Side-chain substitutions in an antibody Fv against a winged helix protein

The site on this winged helix DNA-binding domain-containing protein posed a problem of mixed chemistry. Acidic and basic side chains lay close together on its helices and strands, among a few hydrophobic ones, so a binder had to accommodate both charges while satisfying any polar groups it buried. All structures and outcomes below are computational predictions, plausible but not verified by measurement.

Target sequence: MIEAFQNINKAFESKVRLGIMAVLMVNEEADFNFLKEQLSLTDGNLASHTRALEELGYIECSKGFVGRKPRTVFRATKQGREAFKSHIEALENFLKST

Starting heavy and light chains: VH: QVQLQESGPGLVKPSETLSLTCTVSGGSISSVFYIWGWIRQPPGKGLEWIGSIDHSGSTYYNPSLKSRVTISVDTSKNQFSLKMNSMTAADTAVYYCARIHIVTYYATGGKESARIDYWGQGTLVTVSS VL: QSALTQPPSVSGAPGQRVAISCTGSSANLGGGYAAHWYQQLPRTAPKLLIYGNKRQPSGVPDRFSGSQSGTSASLVITGLQPEDEADYFCQSDEGSAYRVVFGTGTKVTVL

Modelled complex:
């Protein structure tokens, strides 16, 4: 139990970061407004968590456009998808040890 | 799966204009998330970026080639094209089209950086009389 | 105009480690622009190998790794295999993401 618990990814202790990754596992890409609406977040909260995930290498922040105006688009990276899957496996193992 | 395919003549006479087309399949050239580039490689040598075009038709050129290069897009055919004037033997190269992604990496200082995530197979263009 | 400088060649025996340097300037790598690496197998188009200094696309073996510090970037291949014999190019941006610059290229030979 203690060893399985310690294998849980600390980055996903935040429900917001977990939720962002879950949306990006299902959708190939998502823009800022889509994530904000899906997760019912404020602009500042979403921006803080997407920056944290990008700094970890779990998502990619790229440039898109609406007309001539740039907008931010997010995708999960290989590392991010692997980290999310490992997190789900760690939770399953933790539950089995209880 | 996005695929890029170059087409055009393999032989061009000196002083004439090269005209190449890149056909995009498995994705849209109108995508607001990518820009589209041309890159060349002389036989046995390195890679040289020629220029790029975005979804709105704005173009960006290598300064050393800018005076003789035009890149254009045809959204109805899902294609973009390269014209290069005044070809010489030094312009003999494999020409690649490419999809380019502009990405911000906060871990490296937050600068926008270009990444080439898909390349065409390349087409050899020989400049010879 | 500004090239990223790479050694013309490096070699190693199977299983060994090789490293490829990419030396730039304050206008590119030293300005906070990322390094990307491309592998070009003989008679093929380049393929993205490492992006964002150190990140791997899907399908790239873990034995390929990248780093960046100051005005330089490095590609490391551990556990060198015969199929790694190829040309390797670094790439960055010169003052803007809308001006792409390539390294001079490195041929990796597997002995």
């Amino acid at each position: 139990m203690i060893e399985a618990f310690q294998n849980i990814n600390k980055a996903f202790e935040s429900k917001v970061r977990l939720g962002i990754m879950a949306v990006l596992m299902v959708n190939e890409e998502a823009d800022f407004n889509f994530l904000k609406e899906q997760l019912s977040l404020t602009d500042g909260n979403l921006a803080s968590h997407t920056r944290a995930l990008e700094e970890l290498g779990y998502i990619e922040c790229s440039k898109g456009f609406v007309g001539r105006k740039p907008r931010t688009v997010f995708r999960a990276t290989k590392q991010g998808r692997e980290a999310f899957k490992s997190h789900i496996e760690a939770l399953e193992n933790f539950l089995k040890s209880t | 799966q996005v695929q890029l395919q170059e087409s055009g003549p393999g032989l061009v006479k000196p002083s004439e204009t090269l005209s190449l087309t890149c056909t995009v399949s498995g994705g849209s050239i109108s995508s607001v998330f990518y820009i589209w580039g041309w890159i060349r490689q002389p036989p046995g040598k390195g890679l040289e970026w020629i220029g790029s075009i975005d979804h709105s038709g704005s173009t960006y050129y290598n300064p050393s080639l800018k005076s003789r290069v035009t890149i254009s897009v045809d959204t109805s055919k899902n294609q973009f094209s390269l014209k290069m004037n005044s070809m010489t033997a030094a312009d003999t190269a494999v020409y690649y089209c490419a999809r380019i992604h502009i990405v911000t990496y906060y871990a490296t200082g937050g600068k926008e950086s270009a990444r080439i995530d898909y390349w065409g197979q390349g087409t050899l263009v020989t400049v010879s009389s | 105009q500004s090239a990223l400088t790479q050694p013309p060649s490096v070699s190693g025996a199977p299983g060994q480690r090789v490293a490829i340097s990419c030396t730039g300037s304050s206008a590119n790598l030293g300005g906070g622009y990322a390094a990307h690496w491309y592998q070009q197998l003989p008679r093929t188009a380049p393929k993205l190998l490492i992006y964002g200094n150190k990140r791997q696309p899907s399908g790239v073996p873990d034995r390929f790794s990248g780093s960046q510090s100051g005005t330089s970037a490095s590609l490391v291949i551990t556990g060198l295999q015969p199929e790694d014999e190829a040309d390797y190019f670094c790439q960055s941006d010169e003052g803007s993401a809308y001006r792409v610059v390539f390294g001079t290229g490195t041929k990796v030979t597997v002995l």

Residues were numbered sequentially along each chain, not by an antibody convention. Each variant was made from, and compared with, the best design so far, called the incumbent.

The first variant carried light Y98R, replacing a CDR-L3 tyrosine that hydrogen-bonded to target K63. By the model, it was less likely to bind than the starting design. No reliable placement of the complex emerged, perhaps because arginine set a positive charge beside the lysine.

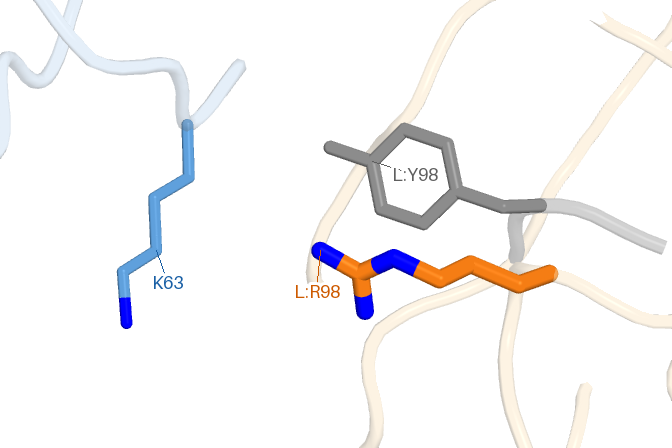
Light Y98R near target K63, with the old side chain in gray, the new one in orange and target residues in blue. Only one of the repeated predictions is pictured each time, with dashes for its possible hydrogen bonds; the text goes by what most predictions agree on, which may be fewer bonds.

Heavy V32A and Y105A were tried together. V32, in CDR-H1, lay against target F65 and shared a backbone hydrogen bond with it, while Y105, in CDR-H3, only grazed target E54 and E60. The model rated the pair less likely to bind and could not place the complex with confidence. Lost hydrophobic contact with F65 was a possible cause, but the two effects could not be separated.

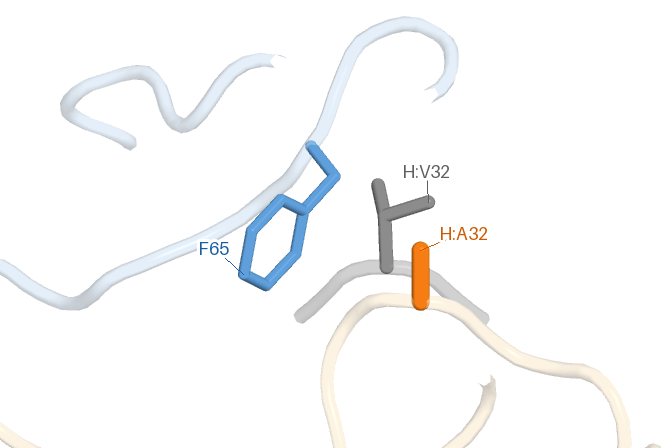
Heavy V32A beside target F65.

Heavy F33V shrank a CDR-H1 residue that rested against target E29, G64 and V73. This variant was predicted to be more likely to bind and became the incumbent. Valine kept only the V73 contact, and heavy Y106 gained one with target E55. A compact hydrophobic group apparently sufficed, and the ring may have been crowding the loop.

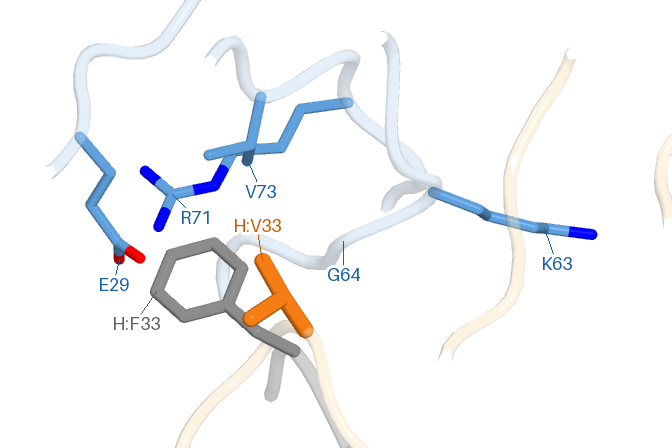
Heavy F33V with target E29, K63, G64, R71 and V73.

Heavy A107E altered a CDR-H3 alanine at the fringe of target E54 and E55. The modelled likelihood of binding fell sharply. The variant had no dependable pose, plausibly because a longer, acidic side chain fitted poorly near these glutamates.

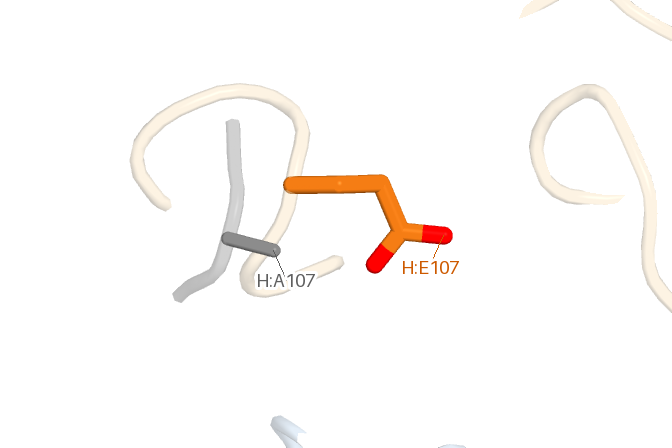
Heavy A107E, with no target residue close enough to be drawn.

Heavy I102T changed a CDR-H3 residue that lay against target K63 and hydrogen-bonded to it, backbone to backbone. The model found it far less likely to bind and settled on no clear arrangement. Threonine retains the branching of isoleucine but offers less nonpolar surface, which may have been needed against the lysine's hydrocarbon stem.

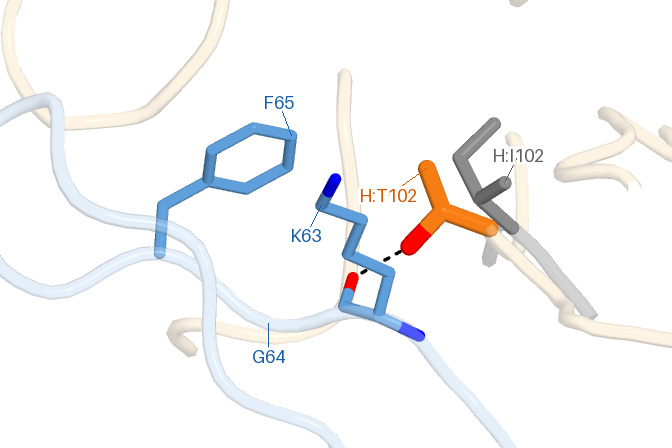
Heavy I102T with target K63, G64 and F65.

Heavy V103D replaced the next residue, a valine in contact with target E60. Binding became more likely by the model, and the substitution was carried forward. The aspartate sat near the like charge of E60, which would ordinarily be unfavorable. Heavy H101 picked up a hydrogen bond to target R75, while heavy Y106 left target R51, E54 and E55 to touch and hydrogen-bond to T72. A rearranged loop may have outweighed the repulsion, but the contacts did not clearly explain the gain.

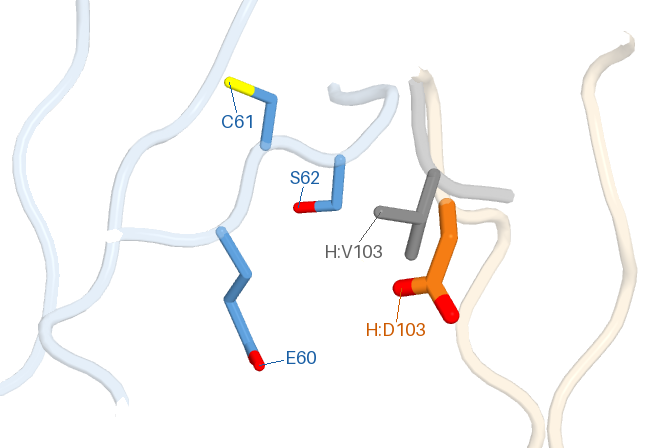
Heavy V103D with target E60, C61 and S62.

Light P57F changed a CDR-L2 proline that merely brushed target K78. The resulting design was computed to be less likely to bind. Phenylalanine reached K78 no better, and although heavy T104 gained contact with target K63, light S58 lost its hydrogen bond to target R81. Removing the proline's backbone constraint may have displaced its neighbor.

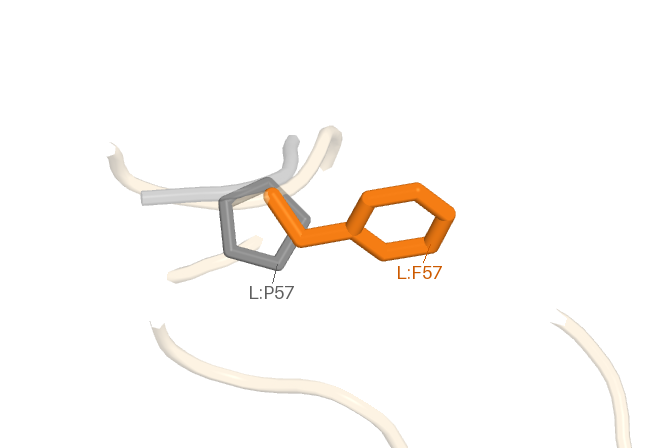
Light P57F, with no target residue within drawing range.

The next variant combined heavy V32I, at the valine paired with target F65, and light P57L, at the proline bordering target K78. Together they made binding far less likely in the model. Isoleucine touched target F65, V66 and R71 but lacked the backbone bond to F65, and leucine stayed peripheral. Heavy T104 again met target K63, while light Y98 lost its bond to that lysine. Broader contact seemed a poor exchange for hydrogen bonds, though neither substitution could be singled out.

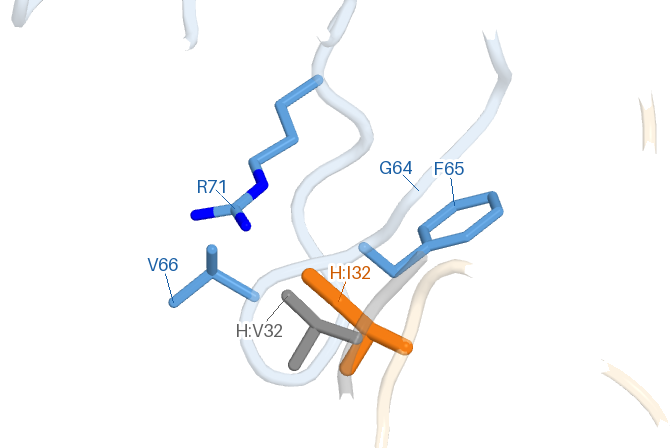
Heavy V32I with target G64, F65, V66 and R71.

Heavy Y105R put a positive charge in place of a tyrosine that only skimmed target E54. The prediction was a design much less likely to bind. Arginine formed no salt bridge and remained marginal to E54. Heavy T104 gained contacts with target S62 and K63, heavy D103 moved away from target E60, and heavy Y106 lost its bond to target T72, suggesting that the loop had shifted.

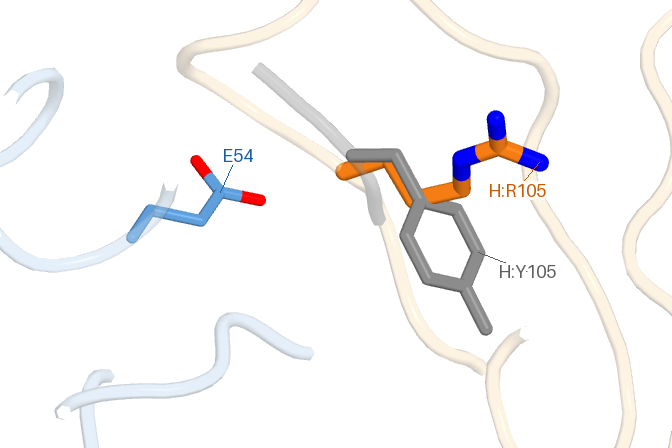
Heavy Y105R beside target E54.

Heavy Y34D and H55M were introduced together. Y34, in CDR-H1, had hydrogen-bonded to target R75, and H55, in CDR-H2, had rested on target F65. The model judged this variant more likely to bind, and it became the incumbent. D34 made no persistent target contact and M55 only grazed target G67, but heavy V32 gained target G64 and V66, and heavy S56 now lay against F65. The pair may have let neighboring residues settle closer to the strand; their separate contributions were unknown.

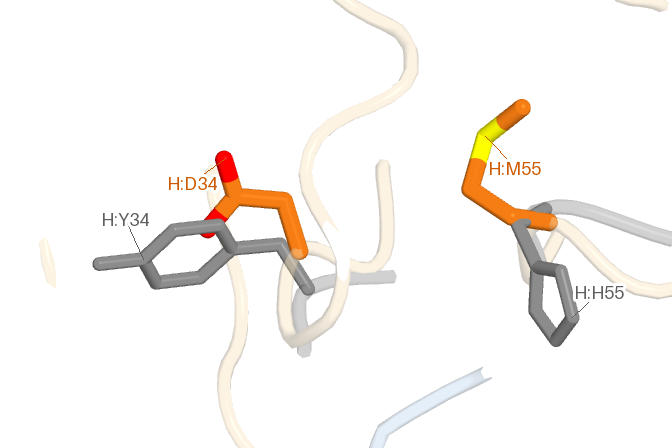
Heavy H55M and Y34D, with the old binder laid onto the new pose and no target residue close enough to be drawn.

Heavy I102K placed a lysine at the position that paired with the backbone of target K63 and lay along that residue. Its computed chance of binding was far lower, and no trustworthy pose was found. Charge repulsion may have contributed, but the threonine result pointed to a shared cause, the loss of a branched hydrophobic group.

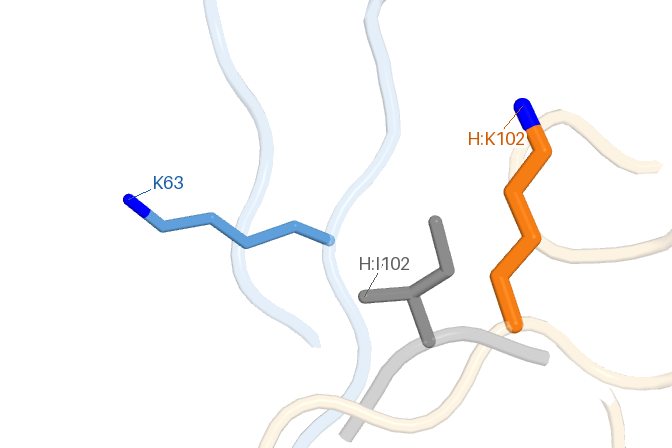
Heavy I102K beside target K63.

Heavy D103W replaced the aspartate, which in the current incumbent hydrogen-bonded to target S62. By the model, the variant was much less likely to bind. Tryptophan leaned on target E60 without that bond, and heavy T104 gained contact with target C61. Heavy V32 lost target G64, heavy S56 lost F65, and light Y98 lost its bond to K63, as though the bulky ring had pushed the binder off its seat.

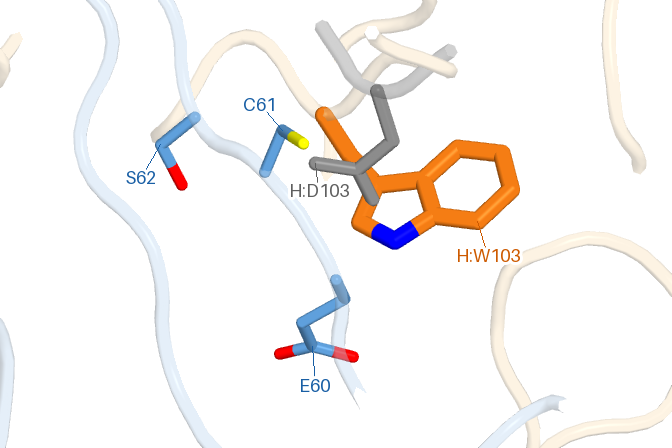
Heavy D103W with target E60, C61 and S62.

Heavy Y105L exchanged the tyrosine at the margin of target E54 for an aliphatic residue. Predicted binding became far less likely. Leucine was equally marginal and no other contacts changed, so the interface offered no explanation. The tyrosine may have supported the shape of CDR-H3.

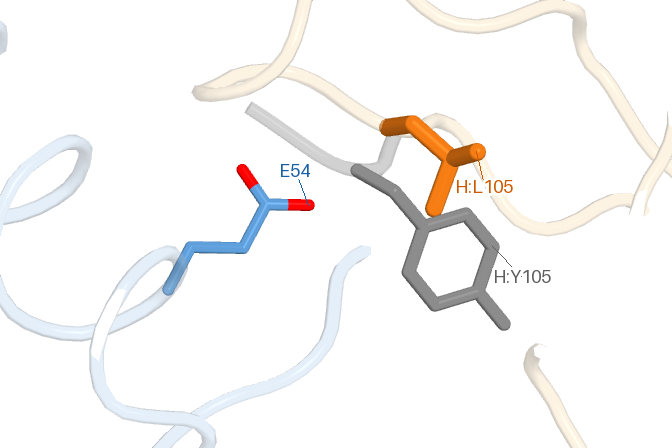
Heavy Y105L beside target E54.

Heavy Y105H was paired with A107V, changing both the tyrosine near target E54 and the alanine near E54 and E55. This combination was modelled as far less likely to bind. Histidine still only skirted E54, valine brushed target R51, and heavy D103 lost its bond to target S62. Disturbance of the loop was plausible but could not be assigned to either substitution.

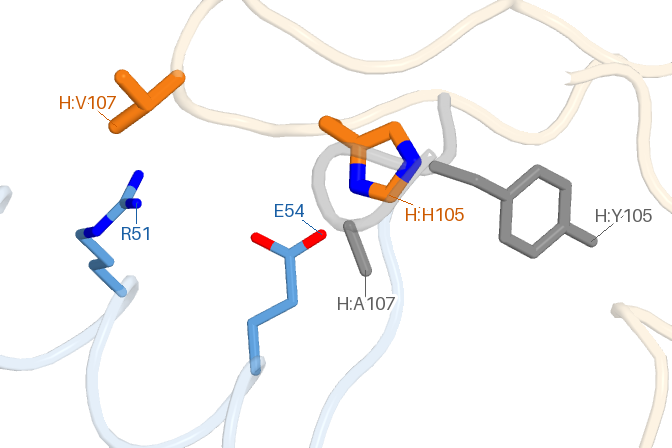
Heavy A107V and Y105H with target R51 and E54, the old binder laid onto the new pose.

Heavy D103Y offered a ring with a hydroxyl in place of the aspartate bonded to target S62. It left the design less likely to bind, according to the model. Tyrosine lay against target E60 and S62 but made no hydrogen bond. Heavy V32 lost target G64, and light Q56 and D62 lost their hydrogen bond and salt bridge, respectively, to target K78. As with tryptophan, bulk here appeared to disturb distant contacts.

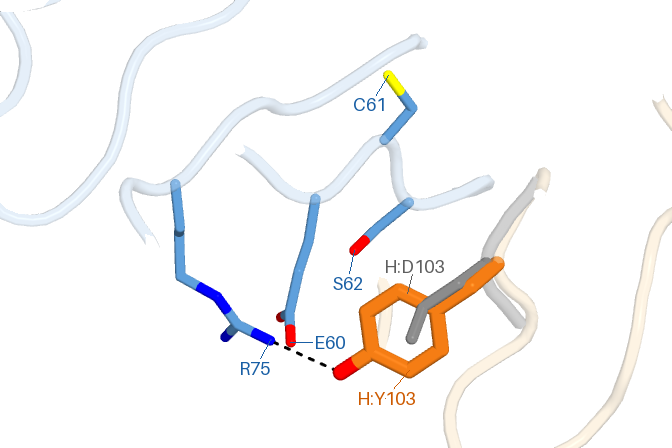
Heavy D103Y with target E60, C61, S62 and R75.

Heavy V33F and D34Y restored two starting residues, replacing a valine that touched target V73 and an aspartate with no lasting contact. The model made this variant far less likely to bind. F33 regained target E29 and G64 alongside V73, but Y34 did not recover its bond to target R75. Heavy V32 lost G64 and heavy S56 lost target F65, consistent with the two rings jointly hindering a close approach to the strand.

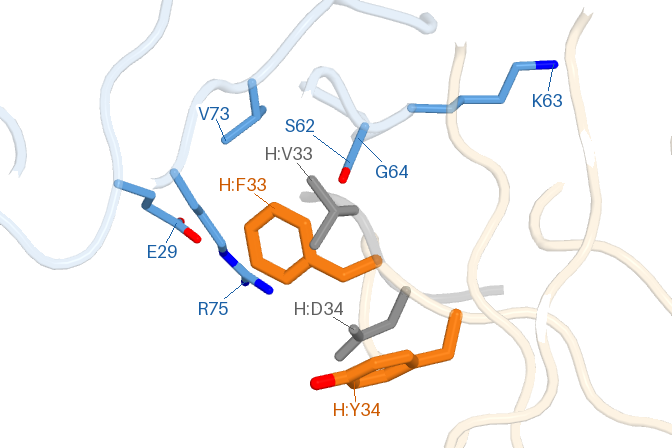
Heavy V33F and D34Y with target E29, S62, K63, G64, V73 and R75.

The best design overall carried heavy F33V, Y34D, H55M and V103D, with the light chain unchanged. Its interface was modelled with confidence, and it was predicted to be far more likely to bind than the starting design.

Final heavy and light chains: VH: QVQLQESGPGLVKPSETLSLTCTVSGGSISSVVDIWGWIRQPPGKGLEWIGSIDMSGSTYYNPSLKSRVTISVDTSKNQFSLKMNSMTAADTAVYYCARIHIDTYYATGGKESARIDYWGQGTLVTVSS VL: QSALTQPPSVSGAPGQRVAISCTGSSANLGGGYAAHWYQQLPRTAPKLLIYGNKRQPSGVPDRFSGSQSGTSASLVITGLQPEDEADYFCQSDEGSAYRVVFGTGTKVTVL

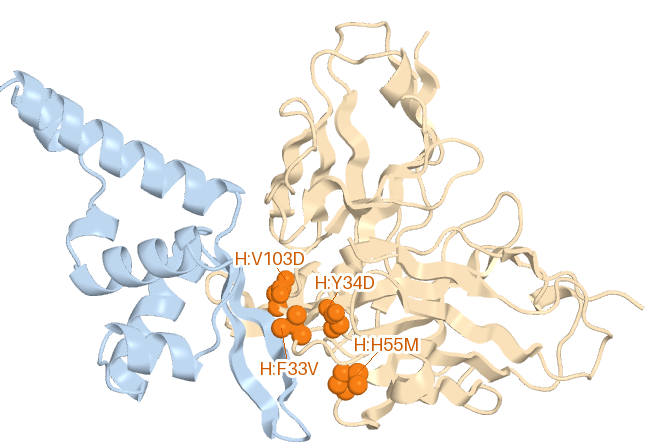
The final complex, with the target in pale blue, the binder in pale orange and side chains that differ from the start as orange spheres.

The predictions favored a binder built around backbone hydrogen bonds to the target strand, from heavy T104, I102 and V32 to target C61, K63 and F65, respectively. The preferred side chains along it were compact: valine at heavy 32 and 33, hydrophobic isoleucine at 102, and a small hydrogen-bond acceptor at 103 facing target S62. Around this core, heavy E112 and R115 formed salt bridges with target K63 and E60, as did light R55 and D62 with target E54 and K78. Light Y51, Q56, S58 and Y98 supplied hydrogen bonds to target E60, K78, R81 and K63, and the ring of heavy Y106 covered target R51, E54 and E55.

The predictions disfavored aromatic bulk at heavy 33 and 103, polar replacements for heavy I102, positive charges facing target K63, and glutamate at heavy 107. They also favored retaining heavy Y105 and light P57, although neither made much contact with the target.